Scientist: The target is a Pseudomonas protein containing a microcin J25-processing protein McjB C-terminal domain: MNRDELMNLFDPMQEAELECDGFSRVVASVLIEKGLKPTLMAGTLTIRDRSVQPHFWVTFDGWTIDYQVRRWLGNEPWIPHGVFHQSDTEAVYAGTEVAAYVIPTGIRTLMLMSTKDLISQSQG

The starting design is a 75-residue minibinder: SRRKRKIEKQNAKFLKIYESIGNQYQKRIERAAEAGDKKLLIKLILEANIKIKKAYKQEHKEILEIMAAPDDDDN

Co-folded model of the target and the binder:
């Protein structure tokens, strides 16, 4: 998969009420289910004088997949978001591989639902 | 490594927990959907999500504990 394909797949998922750990588990599960080999990472993310620990992200085919950076570190233009090469950013990821596995599809579907969508469905 | 093995064992534990949550809710959600019972369906989905979030938060906590332990051989 190229960057545009990854973004098309995961950009819609950023509306889910998931933190970095839950989101990264879903990303890894989706890629594994497609027959791909992502790496799920856990550790520390540092950009300049800002850091977040613990942080979870996914790497795949040289891409970093991380839609949660800006929730923790801000919205400045030098803060990356989505699907990017780490080397094109100021982000420093330090961590270890966590063995990835496929969360069952029914569980992932529930994780991706927003509370707002569920309330709307109950009223309509 | 010791850290890597601990993480793999912990991942297997939490996969079983997610499967257990699915087993608790899958048929109840399916039956509520088939019956058109939107209130029950939403209630079951929200309850399941509370349990799923609790599970991955506990998983995250345990991963942090494993990473805080000494494991210099794999750096």
């Amino acid at each position: 998969m190229n960057r545009d394909e990854l973004m098309n797949l995961f950009d819609p998922m950023q509306e889910a009420e998931l933190e970095c750990d839950g989101f990264s588990r879903v990303v890894a599960s989706v890629l594994i289910e497609k027959g791909l080999k992502p790496t799920l990472m856990a550790g520390t993310l540092t950009i300049r004088d800002r850091s977040v620990q613990p942080h979870f992200w996914v790497t795949f085919d040289g891409w970093t997949i991380d839609y949660q950076v800006r929730r923790w570190l801000g919205n400045e233009p030098w803060i990356p978001h989505g699907v990017f090469h780490q080397s094109d950013t100021e982000a420093v990821y330090a961590g270890t591989e966590v063995a990835a596995y496929v969360i069952p599809t029914g569980i992932r579907t529930l994780m991706l639902m927003s509370t707002k969508d569920l309330i709307s469905q109950s009223q309509g | 490594s010791r850290r890597k093995r601990k993480i793999e064992k912990q991942n297997a534990k939490f996969l079983k927990i997610y499967e257990s949550i699915g087993n608790q809710y899958q048929k109840r959600i399916e039956r509520a959907a088939e019956a058109g019972d939107k209130k029950l369906l939403i209630k079951l989905i929200l309850e399941a999500n509370i349990k799923i979030k609790k599970a991955y938060k506990q998983e995250h906590k345990e991963i942090l504990e494993i990473m805080a332990a000494p494991d210099d051989d794999d750096n």

What does the site look like?

Colleague: The binder's first helix lies along a target loop bearing V98, A99 and Y101. Its second helix runs from the target's hydrophobic I107, L110, M111, M113 and L118 to a charged patch formed by target E19, D21 and R25. All the structures and binding effects here come from a predictive model, with nothing measured in a laboratory.

Scientist: Each round is compared with the reference, the best design so far. Tell me whether the L15M variant gains or loses affinity.

Colleague: Neither; predicted affinity is unchanged. Binder L15, in the first helix, rests against target Y101. The longer, flexible methionine keeps that contact and also reaches target P104, to no evident benefit.

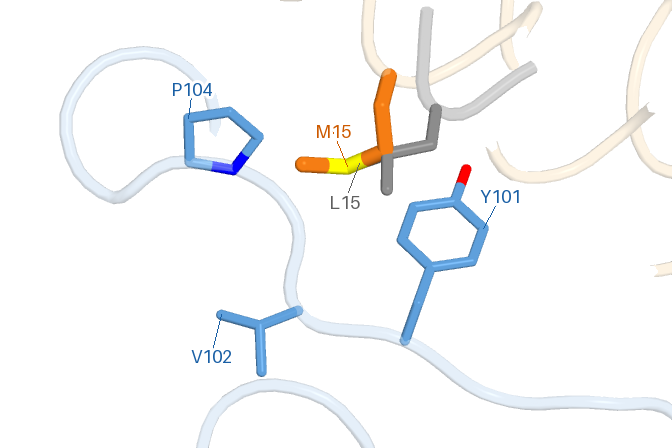
L15M is shown with the old side chain in gray, the new one in orange, and target Y101, V102 and P104 in blue. The close-ups each come from a single predicted structure, whose polar contacts are dashed; a bond that most other predictions lack is treated as absent in the text.

Scientist: Predict the consequence of H60I for target engagement.

Colleague: Probably no change in computed engagement. Binder H60, in the second helix, sits against target D21 and F56. Isoleucine keeps those neighbors and adds target R25, but its hydrocarbon side chain offers the charged groups no polar partner.

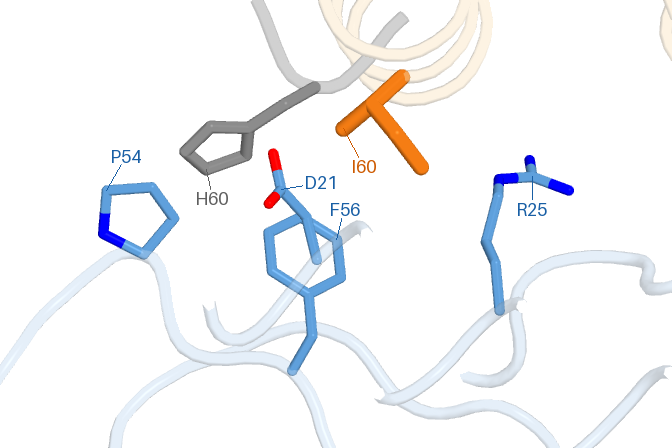
H60I is shown with target D21, R25, P54 and F56.

Scientist: I'm thinking about I45F for the binder. Is it worth it?

Colleague: Not for binding; no change is expected. Isoleucine and phenylalanine at this second-helix position both nestle against target L110, M113 and L118. The ring fits but finds no new partner, while binder L46 and N49 lose their packing with target L118 and L110, respectively.

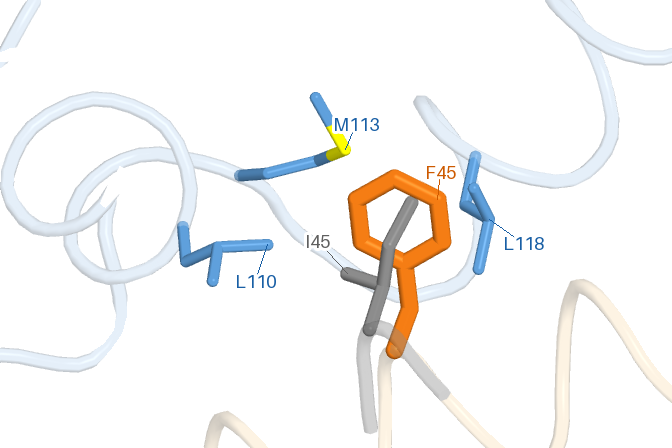
I45F is shown with target L110, M113 and L118.

Scientist: Does I42Y improve recognition of the target?

Colleague: No, predicted recognition is unaffected. Binder I42, early in the second helix, touches target L118 and S122, and tyrosine extends to target Q121 as well. Binder N49 again stops packing against target L110. This end of the interface seems to accept extra bulk without rewarding it.

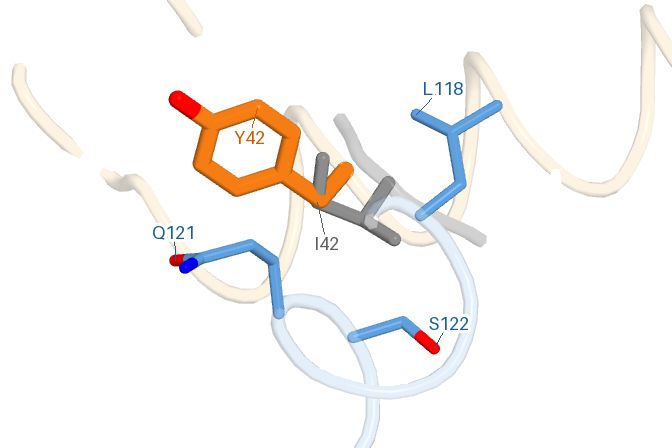
I42Y is shown with target L118, Q121 and S122.

Scientist: Does the E59W variant gain or lose affinity?

Colleague: It is predicted to lose a great deal. Binder E59, in the second helix, forms a salt bridge with target R25 and a hydrogen bond to target Y101. With tryptophan, the binder cannot be placed reliably, so its new contacts are unknown. The likely trouble is losing a carboxylate suited to both partners, though the large ring may also crowd the site.

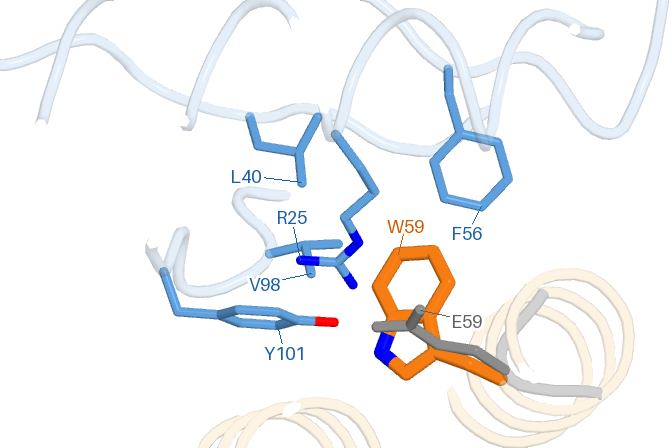
E59W is laid onto the earlier design's pose, with target R25, L40, F56, V98 and Y101.

Scientist: What should L15I do to target engagement?

Colleague: Probably nothing, according to the prediction. Isoleucine leans on target Y101 just as leucine does, which suggests that the exact shape of this hydrophobic side chain matters little.

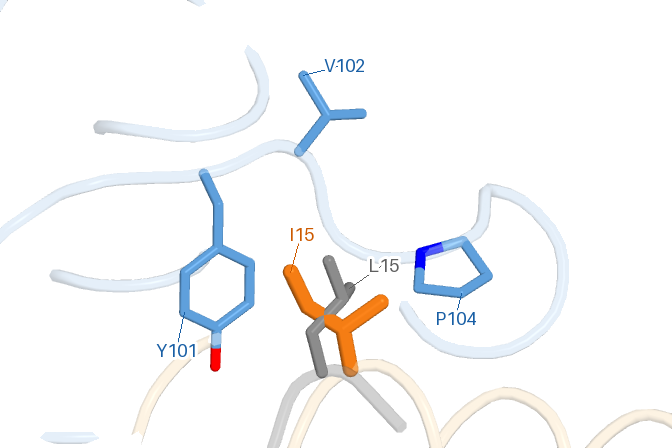
L15I is shown with target Y101, V102 and P104.

Scientist: Would I45L be worth making?

Colleague: Not for binding, which is expected to stay about level. Where isoleucine meets target L110, M113 and L118, leucine retains only M113, and binder N49 loses its packing with target L110. The contacts don't explain why the thinner packing carries no cost.

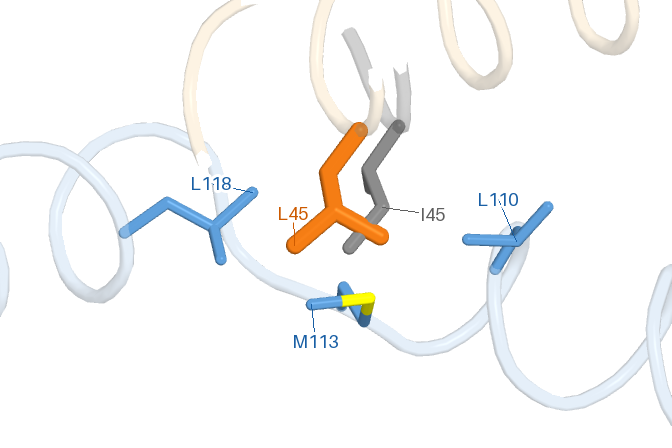
I45L is shown with target L110, M113 and L118.

Scientist: Does F14M confer better recognition?

Colleague: Yes, predicted recognition improves greatly, and this variant becomes the reference. Binder F14, in the first helix, only grazes target Y101, whereas methionine settles against it. A flexible, sulfur-containing chain may adapt to that aromatic ring where a rigid phenyl group cannot.

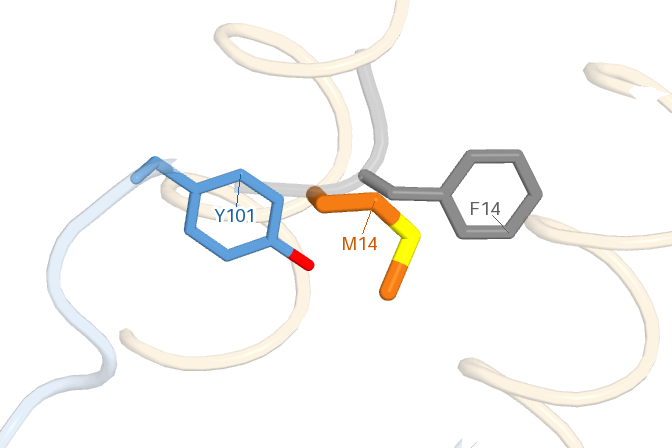
F14M is shown with target Y101.

Scientist: With M14 carried forward, tell me whether L46Y gains or loses affinity.

Colleague: Neither; modelled affinity holds steady. In the second helix, leucine's contact with target L118 gives way to tyrosine's with target T115. Binder M14 also slips off target Y101 without a penalty, so that contact alone may not explain the previous round's gain.

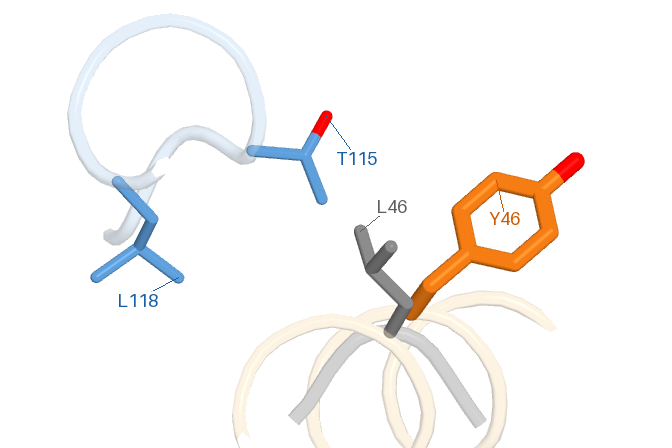
L46Y is shown with target T115 and L118.

Scientist: Predict how K38R affects engagement.

Colleague: No change in engagement is expected. Binder K38, near the start of the second helix, hardly reaches target Q121, while arginine donates a hydrogen bond to that residue's backbone. At the rim of an interface, competition from water may leave such a bond worth little.

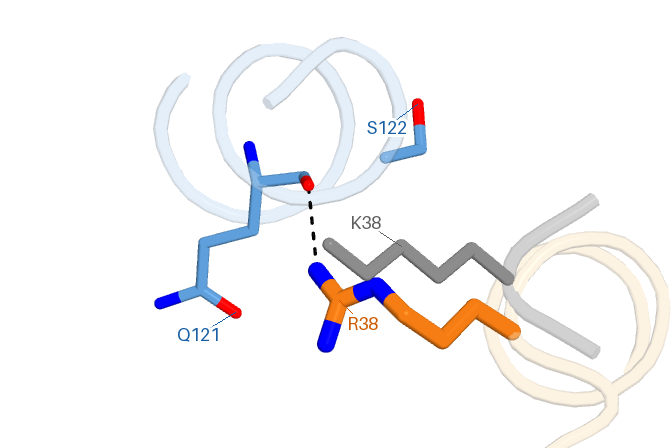
K38R is shown with target Q121 and S122.

Scientist: How about L15P? Is that worthwhile?

Colleague: Probably not; binding is predicted to fall. Leucine's packing against target Y101 disappears, and proline makes no lasting contact. Along the same helix, binder I7, N11 and Y18 lose packing with target A99, Y101 and I103, respectively, although N11 now presses against A99 and Y18 hydrogen-bonds to Y101. Proline lacks the backbone NH that a helix relies on, so it plausibly distorts this stretch in a way that methionine and isoleucine do not.

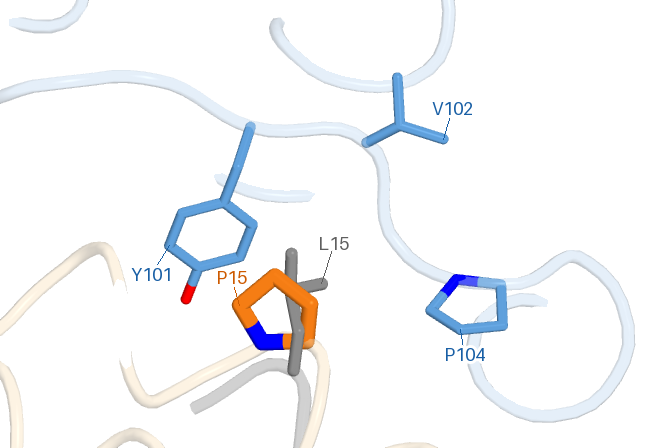
L15P is shown with target Y101, V102 and P104.

Scientist: Is the target recognized better with I7V?

Colleague: No, computed recognition is about the same. In the reference, binder I7, early in the first helix, touches target A99. Valine is one carbon smaller and still reaches it, so that carbon appears dispensable.

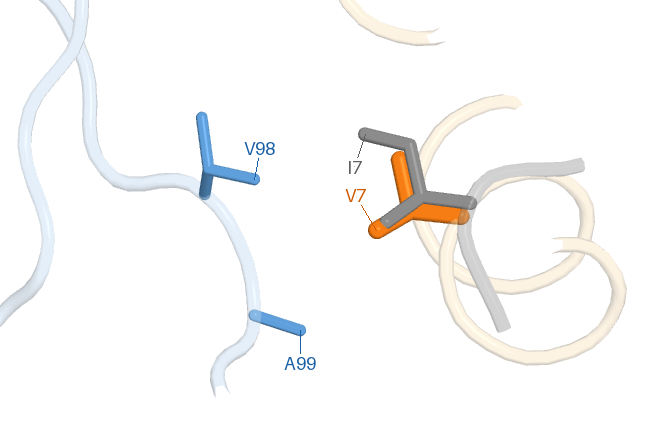
I7V is shown with target V98 and A99.

Scientist: Does affinity rise or fall with K53R?

Colleague: Neither, in the prediction. Lysine and arginine at this second-helix position each form a salt bridge with target E19, so the charge pairing is preserved. Binder M14 loses its contact with target Y101, again at no apparent cost.

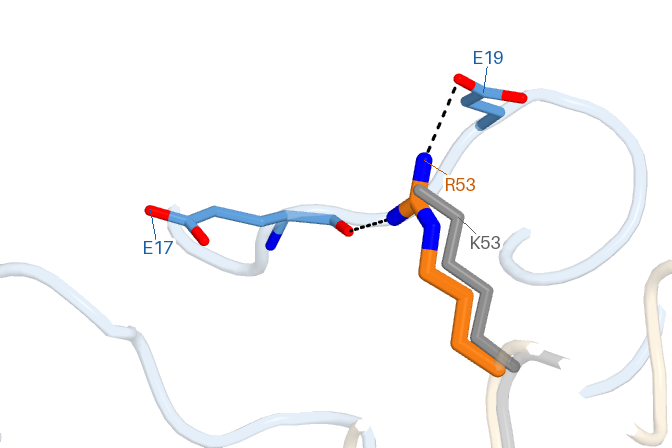
K53R is shown with target E17 and E19.

Scientist: What consequence does H60R have for engagement?

Colleague: Stronger engagement is predicted, and H60R joins F14M in the reference. Before the change, binder H60 hydrogen-bonds to target D21 and R25 and lies against them and target F56. Arginine stays against D21 and F56 and forms salt bridges with target E19 and D21. A long side chain with a dependable positive charge probably suits these acids better than mostly neutral histidine or nonpolar isoleucine.

Shifts elsewhere may contribute too. Binder I7 gains target V98, binder L46 gains target I119, and binder N49 moves its packing from target L110 to T115.

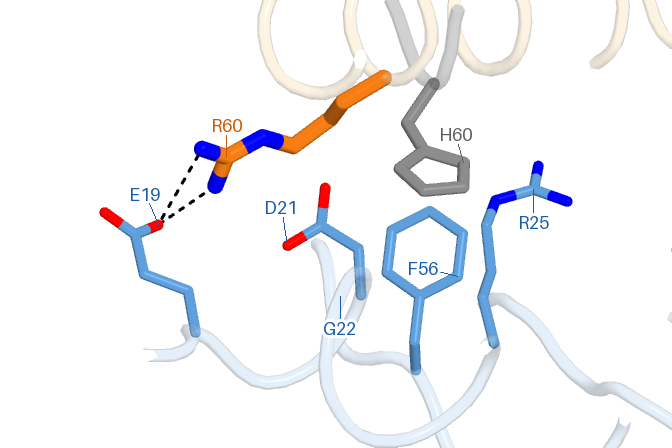
H60R is shown with target E19, D21, G22, R25 and F56.

Scientist: On that new reference, is I42M worth it?

Colleague: Not for binding; the prediction is essentially unchanged. Isoleucine touches target L118, Q121 and S122, and methionine keeps only S122. Binder L46 loses target T115 and I119, and binder N49 shifts back from target T115 to L110. Meanwhile, binder K38 and Y56 pick up target S122 and D21, respectively, so the gains and losses may offset each other.

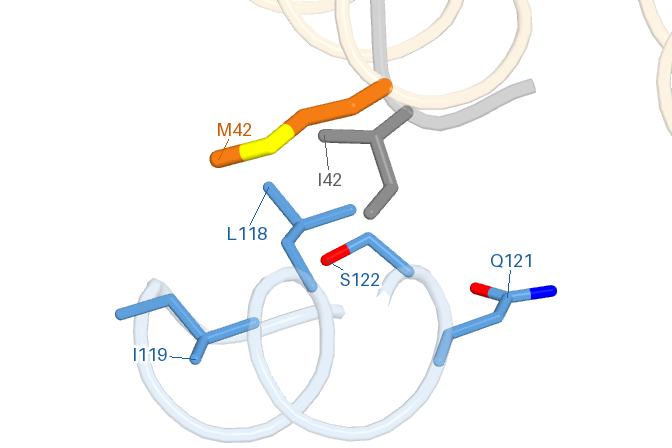
I42M is shown with target L118, I119, Q121 and S122.

Scientist: Does N11V improve recognition?

Colleague: No, predicted recognition worsens. Binder N11, in the first helix, hydrogen-bonds to the backbone of target A99 and rests on target Y101. Valine keeps the Y101 contact, but its side chain cannot make the bond. Binder I7 also loses target V98, and binder I42 loses target Q121. The asparagine's amide probably helps hold the helix in register with the target loop.

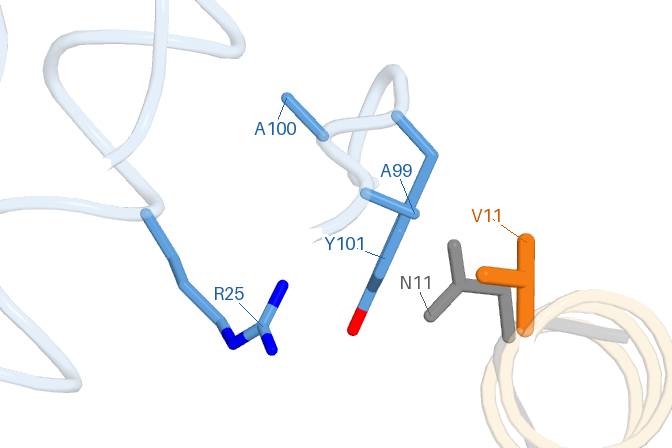
N11V is shown with target R25, A99, A100 and Y101.

Scientist: Which design comes out best overall?

Colleague: F14M/H60R, which has a confidently modelled interface and is predicted to bind far better than the start. Its sequence is: SRRKRKIEKQNAKMLKIYESIGNQYQKRIERAAEAGDKKLLIKLILEANIKIKKAYKQERKEILEIMAAPDDDDN

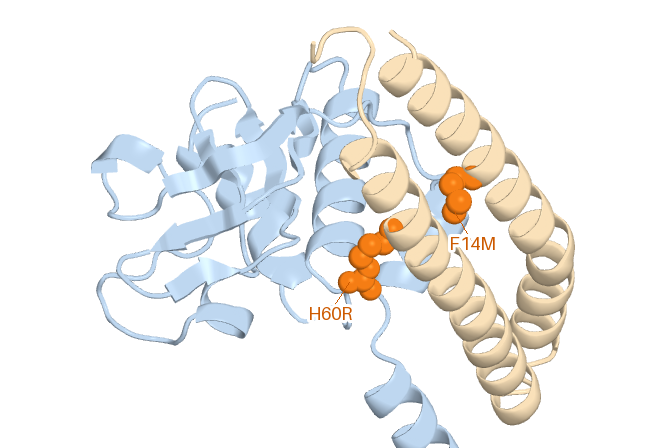
The whole final complex shows the target in pale blue and the binder in pale orange, with the F14M/H60R side chains as orange spheres.

Scientist: So what does this target want from a binder?

Colleague: At the charged patch, the predictions favor complementary charges on the binder: glutamate at 59 to meet target R25 and Y101, and arginine at 60 for target E19 and D21. Binder position 53 accepts lysine or arginine, and in the final design its lysine pairs with target E17.

Along the target's Y101 loop, they favor methionine over phenylalanine at binder position 14, asparagine at 11 for its hydrogen bond to the target backbone, and a helix-compatible hydrophobic residue at 15. Isoleucine or valine serves at 7.

Binder I42, I45, L46 and I52 cover the target's hydrophobic patch, with binder N49 bonding to the backbone of target L110. The swaps tried at binder positions 42, 45 and 46 are tolerated, but larger side chains bring no predicted gain. The changes to avoid in the binder are trading the acid at 59 for a bulky aromatic, replacing the amide at 11 with a nonpolar group, and putting proline into the first helix at 15.